Side-chain choices for a minibinder against epididymal secretory protein E1

A surface made largely of aliphatic side chains, prolines and tyrosines poses a chemical problem: with no charged side chains to pair with, a binder must recognize it through shape, a few hydroxyl groups and the backbone. Such a site spans the strands and loops of epididymal secretory protein E1 from Cyclorrhapha, the target of this helical, 66-residue minibinder.

Target sequence: MYRLTVMCFALLVATAAATKVSQCKNGQPFPLSVDIENCEDTPCDVHKGSTVVMKVHFLGNRDNIKSITGVVHATTLGLTVPYPLPDDVADVCSNLLYDAMCPIYETEDVVYNFNFYVDTSYPEISVKVQLNLVDENKDSVACFITDIKVRKAIS

Starting design: NSENSSPAEYRKLIVNLFIVLMEVERTKQEYPDMSKAEIERLIYELAEEYHLLEEMVEILYAVFLQ

Folding the sequences together gives this model.
């Protein structure tokens, strides 16, 4: 009885593992956790024609953060370019889970629900992605780097 | 947004930039004796095929012809 109960609880905990992402280089705040669906260890495989689903759990780092925008930079072969997210993806305040809403206050923890469609025209490359969540003053609230491998579409 | 491109069009241009970047790198690895002139011609031809912006072509020249 007791051993079966402990095994069931341990299995539930094991399925909650987060994605191992890296810190941004300029001392920007790190999120509490990042969960890229179907990815524990990087590089994360993403398939053309599919949607990347990611949850970013982060803390407000000051009171009264009125807006937060997702800013992406993509790097491959040493070339870094900004990649403008669609506005409806980039607007963090309209994508908070669990009825959370802006303004965000210091120590308030929230989850940003990121959904990004990978167009079928994307090349099958390895890319390093920096996602920086910036406030209305362009100050970082949370920033991380993850390695992505773009794979062929699942037929 | 700029006067003549949508955000979606600009995102497609970024994707095309990465396609050309990878095609040039792959060609250089297959043909390591290519001259800088041959690489420049390859970049020009691929940039025309993928409709890259002039600033993107300048980025590719900086990456491969330095």
């Amino acid at each position: 009885m007791y051993r079966l109960t402990v095994m069931c609880f341990a299995l539930l905990v094991a399925t909650a593992a987060a994605t191992k992402v890296s810190q941004c280089k300029n001392g920007q705040p790190f999120p509490l956790s990042v969960d890229i669906e179907n990815c524990e260890d990087t590089p994360c495989d993403v398939h053309k024609g599919s949607t990347v689903v990611m949850k970013v759990h982060f803390l407000g780092n000051r009171d009264n953060i009125k807006s937060i925008t997702g800013v992406v930079h993509a790097t491959t072969l040493g070339l870094t370019v900004p990649y403008p997210l669609p506005d409806d993806v980039a607007d963090v305040c309209s994508n908070l889970l669990y009825d959370a809403m802006c303004p965000i206050y210091e120590t308030e923890d929230v989850v940003y629900n990121f959904n990004f469609y990978v167009d079928t025209s994307y090349p099958e490359i390895s890319v390093k992605v920096q996602l920086n969540l910036v406030d209305e003053n362009k100050d970082s609230v949370a920033c991380f780097i993850t390695d992505i491998k773009v794979r062929k579409a699942i037929s | 947004n700029s006067e003549n491109s949508s955000p979606a069009e600009y995102r497609k241009l970024i994707v095309n930039l990465f396609i050309v970047l990878m095609e040039v790198e792959r060609t250089k690895q297959e043909y390591p004796d290519m001259s800088k002139a041959e690489i420049e011609r390859l970049i020009y031809e691929l940039a025309e095929e993928y409709h890259l912006l002039e600033e993107m072509v300048e980025i590719l020249y900086a990456v491969f012809l330095q």

Every structure here is computed, and every verdict on binding comes from a prediction of the interface, not from a measurement. Substitutions are always in the binder, and residues numbered 74 or higher belong to the target. Each candidate is built on the best design so far and compared with it.

1. What does F18Y + M22L, in helix 1, do to the starting design? Prediction: The effect is negative. Y18 keeps the phenylalanine's contacts with target A74, T76, V81 and I125, reaches L79 and hydrogen-bonds to the A74 backbone. L22 still meets target I125 and adds P123. These gains do not explain the decline, and neither substitution can be blamed alone.

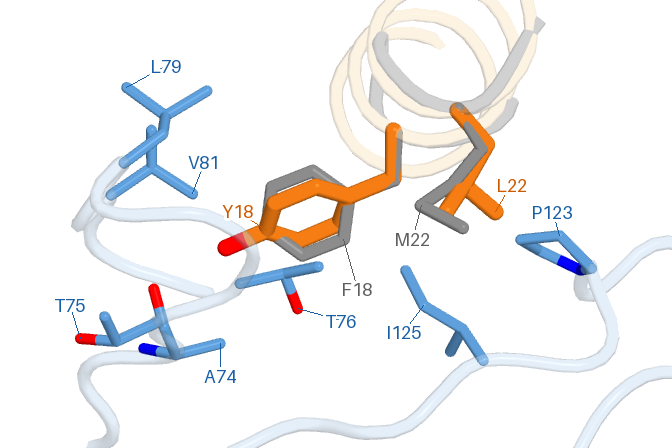
F18Y + M22L near target A74, V81 and I125, with old side chains in gray, new ones in orange and target residues in blue. Dashes in these pictures mark polar contacts in a single prediction; the text counts only contacts that most of the models share.

2. How does R11L, earlier in helix 1, fare? Prediction: It is strongly disfavored by the calculation. R11 lies against target Y83, P84 and P86 and hydrogen-bonds to the P84 backbone. The leucine variant cannot be placed reliably, plausibly because its side chain lacks both arginine's reach and its hydrogen-bond donors.

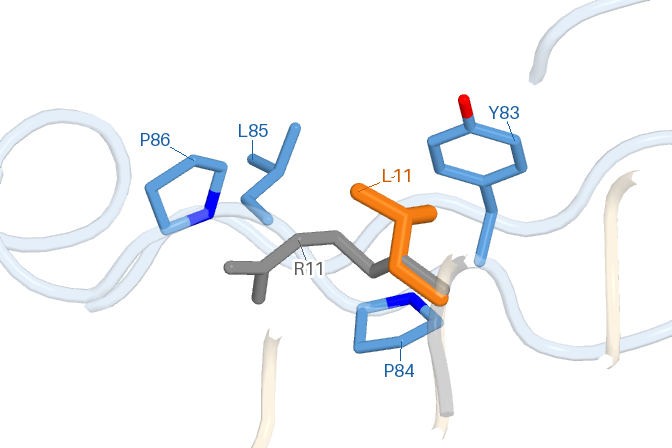
R11L beside target Y83, P84, L85 and P86.

3. What follows when I14D puts a carboxylate on helix 1? Prediction: The effect is large and negative. I14 rests on target V81 and Y83, whereas the aspartate variant has no dependable modelled arrangement. The cost of stripping water from a charge beside these hydrophobic neighbors is a likely cause.

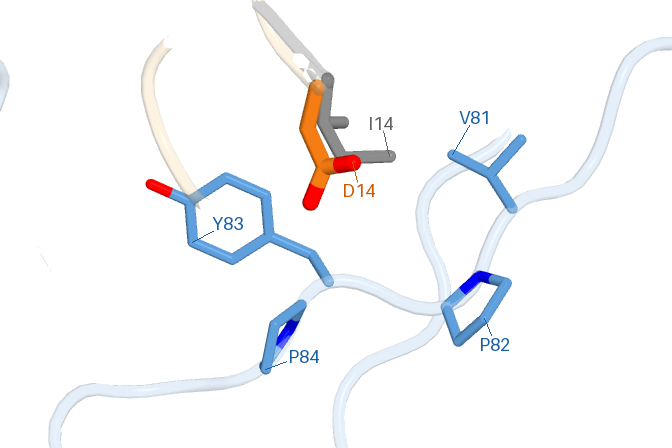
I14D laid onto the earlier design's pose, with target V81, P82, Y83 and P84.

4. What comes of placing two tryptophans on helix 1 with R11W + V15W? Prediction: The calculation strongly disfavors the pair. Beforehand, R11 holds the target loop around P84 and V15 touches target Y122; afterward, the binder's position is uncertain. Losing the arginine's hydrogen bond may be enough to explain this, so V15W cannot be judged separately.

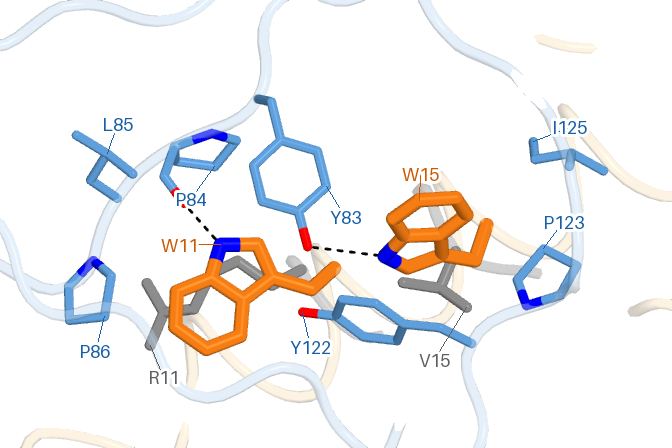
R11W + V15W with target Y83, P84, P86 and Y122.

5. How does I19L + L21F, which keeps both helix 1 positions nonpolar, compare? Prediction: Its effect is strongly negative. I19 contacts target P123, and L21 fits against T76, L77 and L79. No trustworthy complex emerges for the variant. Altered branching or the larger ring may spoil the fit, but the two are not separated here.

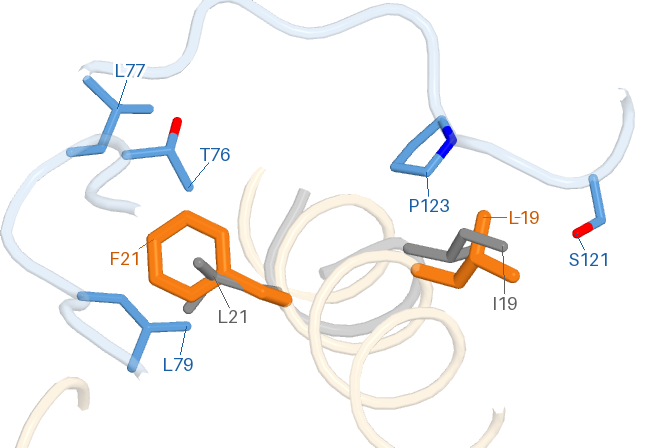
I19L + L21F near target T76, L77, L79 and P123.

6. Does trimming one carbon from helix 1 with I14V matter? Prediction: The effect is about neutral. I14 touches target V81 and Y83, while V14 retains only Y83. A smaller hydrophobic residue seems tolerable where aspartate is not. The starting design remains the best so far.

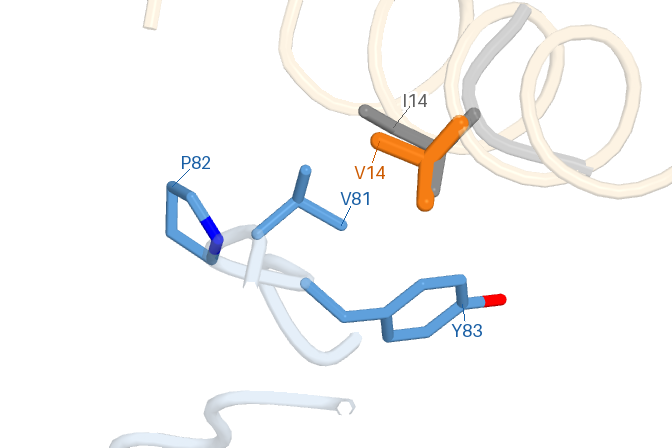
I14V beside target V81, P82 and Y83.

7. What happens with L17Y + V63R, in helices 1 and 3? Prediction: This candidate is heavily disfavored by the calculation. L17 sits against target L79, which V63 only grazes, and the variant finds no well-defined placement. Larger, more polar groups may suit that leucine poorly, though either substitution could be responsible.

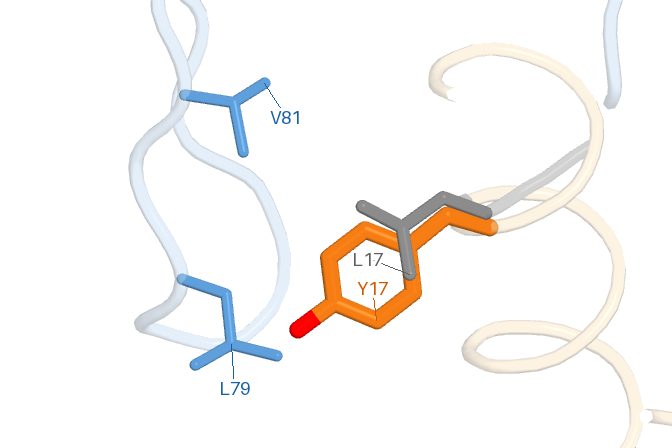
L17Y with target L79 and V81.

8. What is the result of introducing a charge into helix 3 with I59K? Prediction: The effect is positive, and I59K is carried forward. I59 contacts only target L79. K59 keeps that contact, adds V81 and hydrogen-bonds to the T80 backbone, while binder V63 settles against L79. Lysine probably suits this strand because its methylene chain can cover nonpolar side chains while its amine reaches a backbone carbonyl.

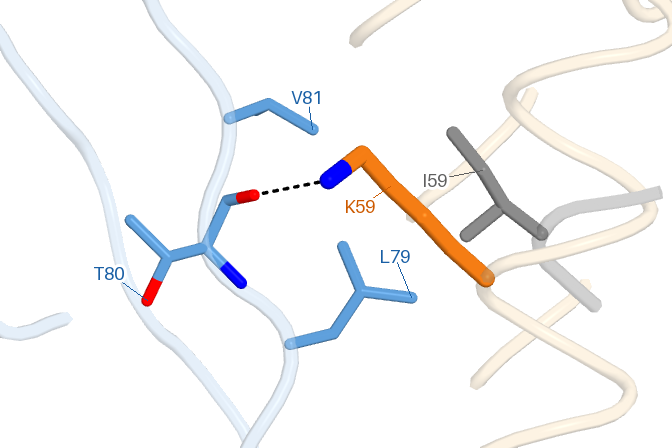
I59K alongside target L79, T80 and V81.

9. With K59 in place, how does I14V fare? Prediction: This time it is favored by the calculation and joins the best design so far. V14 retains both target V81 and Y83, while binder Y10 gains P82 and binder L17 gains V81. The smaller side chain may let helix 1 sit closer in this setting. Comparison with candidate 6 shows that a substitution's value can depend on the rest of the binder.

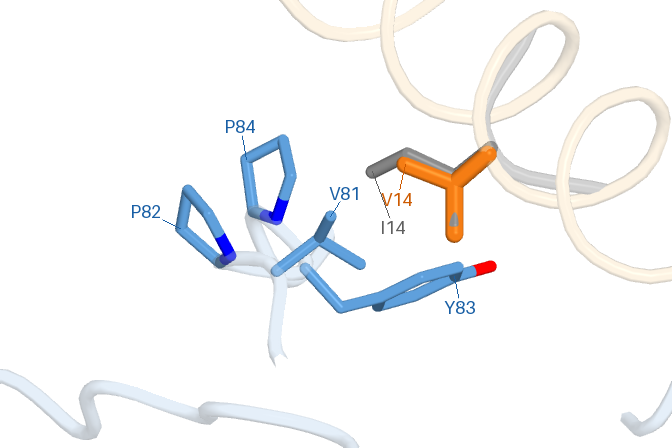
I14V with target V81, P82, Y83 and P84.

10. What do S5V + M22Y, in a loop and helix 1 respectively, do together? Prediction: Their effect is positive, and both are kept. M22 touches only target I125, whereas Y22 also lies against T76 and L77 and hydrogen-bonds to T76. Binder L17 loses its V81 contact. Position 5 has no persistent target contact before or after, so the tyrosine's ring and hydroxyl are the likelier explanation, although no candidate isolates M22Y.

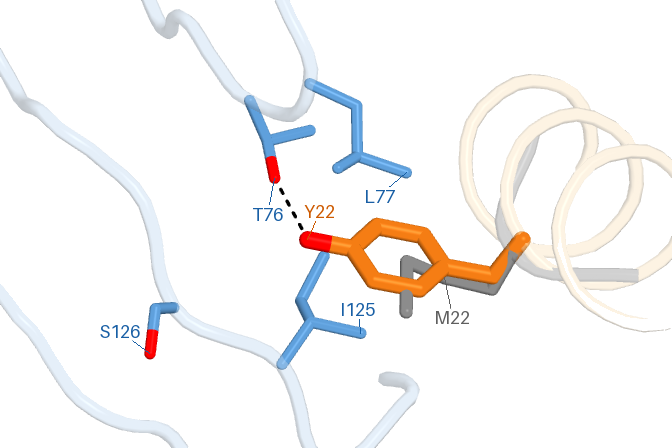
M22Y among target T76, L77, I125 and S126.

11. How does L60K, a second lysine next to K59 in helix 3, compare? Prediction: It is strongly disfavored by the calculation. K60 keeps the leucine's contact with target L79 and hydrogen-bonds to the T80 backbone, but K59 loses both of those interactions. Binder Y10 also loses P82, though F18 gains L79. The new lysine appears to displace its neighbor, at the price of a hydrophobic side chain.

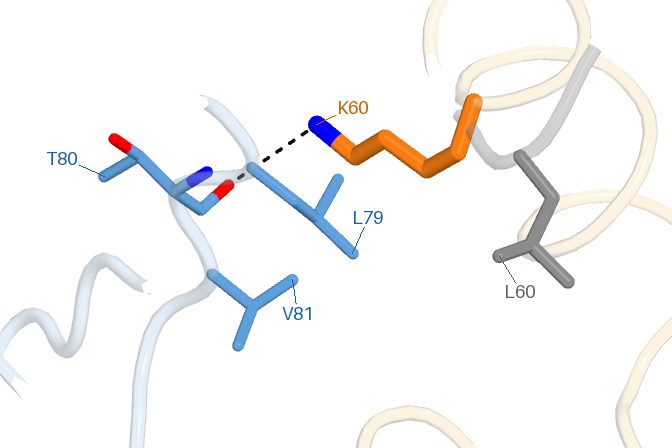
L60K beside target L79, T80 and V81.

12. What does shortening a helix 1 side chain with L21V do? Prediction: The outcome is essentially unchanged, and L21 stays. Valine reaches the same target residues, T76, L77 and L79, which suggests that either aliphatic side chain can serve. New contacts from binder L17 to V81 and from F18 to V127 bring no clear advantage.

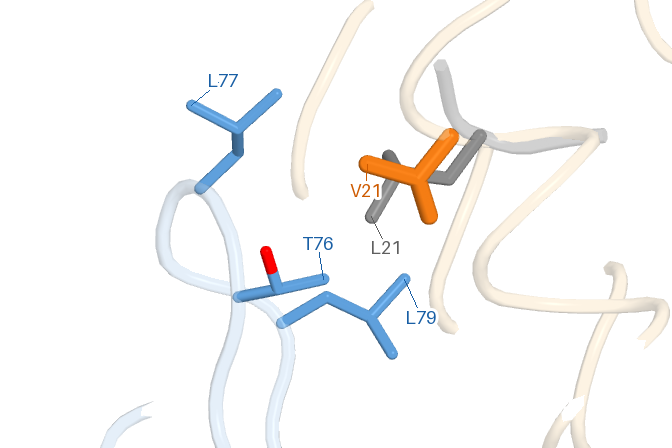
L21V near target T76, L77 and L79.

13. What about arginine in helix 3, through L60R? Prediction: A large negative effect results. R60 touches target V81 as well as L79, and binder F18 gains L79. However, binder P7 loses P84, Y10 loses P82 and K59 loses L79. Together with L60K, this suggests that a long, positively charged residue here disturbs both K59 and the seating of helix 1.

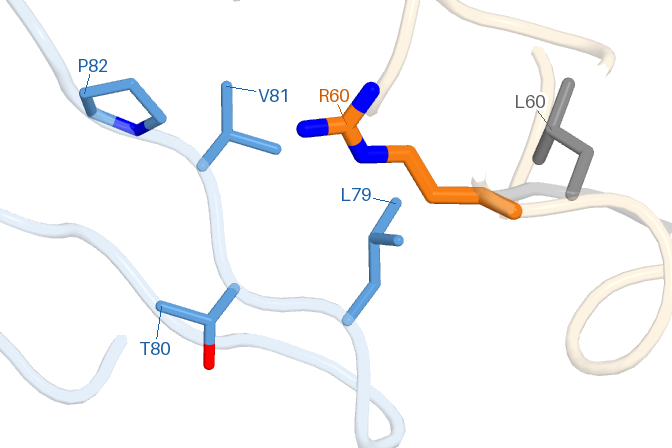
L60R with target L79, T80, V81 and P82.

14. How does the design respond to a small amide in helix 1, L21N? Prediction: The calculation disfavors it. N21 hydrogen-bonds to the target T76 backbone and keeps L79, but gives up leucine's packing against T76 and L77. Binder Y22 loses both its hydrogen bond and its packing with T76, while F18 gains L79. The new polar interaction apparently fails to repay those losses.

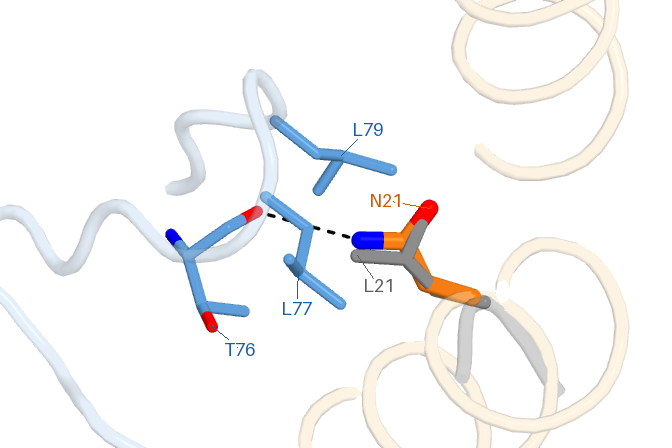
N21 from L21N beside target T76, L77 and L79.

15. What does R11I, a branched side chain in helix 1, bring? Prediction: The effect is negative. I11 still meets target Y83 and P84, but lacks arginine's contact with P86 and its hydrogen bond to the P84 backbone. As with R11L, length and a donor group seem to matter, although the contacts do not show why isoleucine costs less.

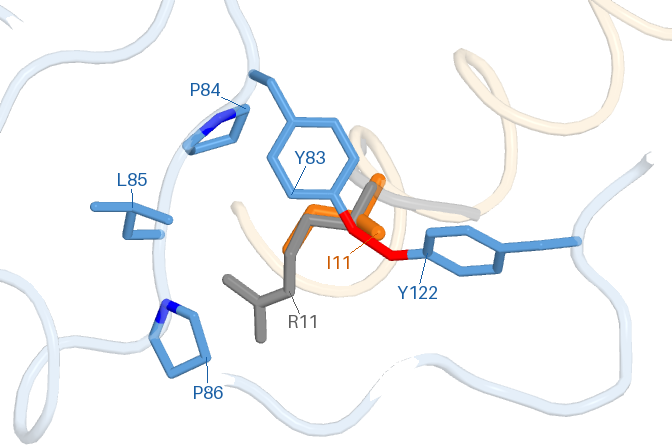
R11I near target Y83, P84, P86 and Y122.

16. What happens when F18G removes a ring from helix 1? Prediction: The candidate is disfavored by the calculation. F18 spans target A74, T76, V81 and I125, whereas glycine merely brushes P123 and I125. Binder Y22 also loses T76 and L77, hydrogen bond included. The phenyl ring probably fills this patch and supports Y22, and glycine may also loosen the helix.

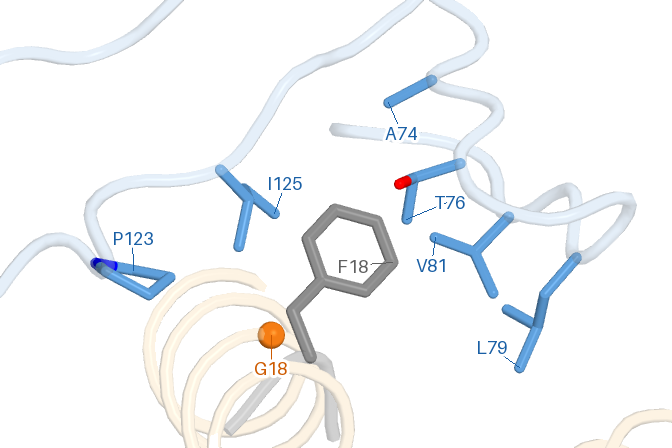
F18G with target A74, T76, V81, P123 and I125.

17. How does Y10R + Y22E, exchanging two helix 1 tyrosines for charged residues, fare? Prediction: The combined effect is negative. R10 keeps target P84 but loses P82. E22 keeps only I125, giving up L77 and both interactions with T76, while binder L17 regains V81. Lost aromatic packing is a reasonable explanation, but each position's share is unknown.

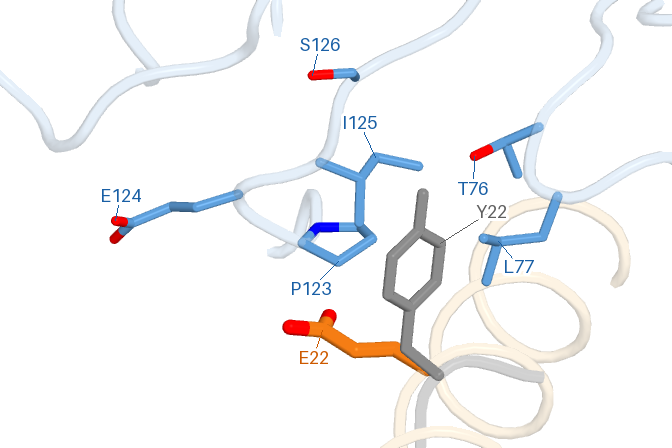
Y22E near target T76, L77, P123 and I125.

18. What is the effect of a phenol ring in helix 1, through L21Y? Prediction: It is strongly negative. Y21 contacts target L77 and L79 and hydrogen-bonds to the L77 backbone, but loses T76. In helix 3, K59 loses its bond to the T80 backbone and V63 leaves L79. The bulky ring may shift the binder, a reading consistent with the candidate containing L21F.

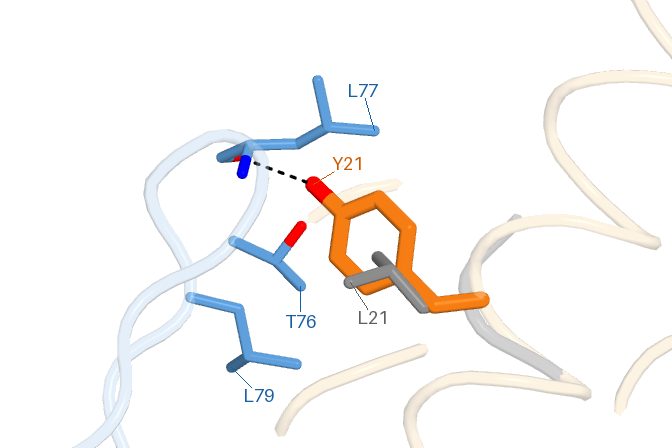
L21Y beside target T76, L77 and L79.

The best design overall is candidate 10, which carries S5V + I14V + M22Y + I59K. It is strongly favored over the start by the calculation, and its interface is predicted with confidence.

Final sequence: NSENVSPAEYRKLVVNLFIVLYEVERTKQEYPDMSKAEIERLIYELAEEYHLLEEMVEKLYAVFLQ

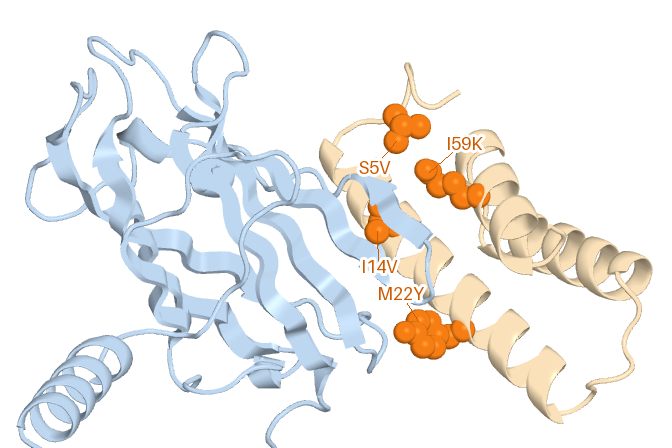
The whole final complex, with the target in pale blue, the binder in pale orange and side chains that differ from the start as orange spheres.

The predictions favor a hydrophobic binder face with a few well-placed hydrogen bonds. On helix 1, that means phenylalanine at 18 across target A74, T76, V81 and I125, a small aliphatic residue at 14 (valine once K59 is present), and leucine or valine at 21. Binder L17, L60 and V63 gather around target L79, while Y10, V15 and I19 meet the proline-containing loops; of these, only L60 is varied alone. The favored hydrogen bonds come from side chains that also pack: R11 to the target P84 backbone, K59 to the T80 backbone and, on evidence from paired substitutions, Y22 to T76.

The predictions argue against nonpolar replacements for R11, aspartate at 14, glycine at 18, asparagine or an aromatic ring at 21, and positive charge at 60. They also give little reason to pursue a backbone hydrogen bond for its own sake, since candidates that gain one while disrupting an existing bond are disfavored.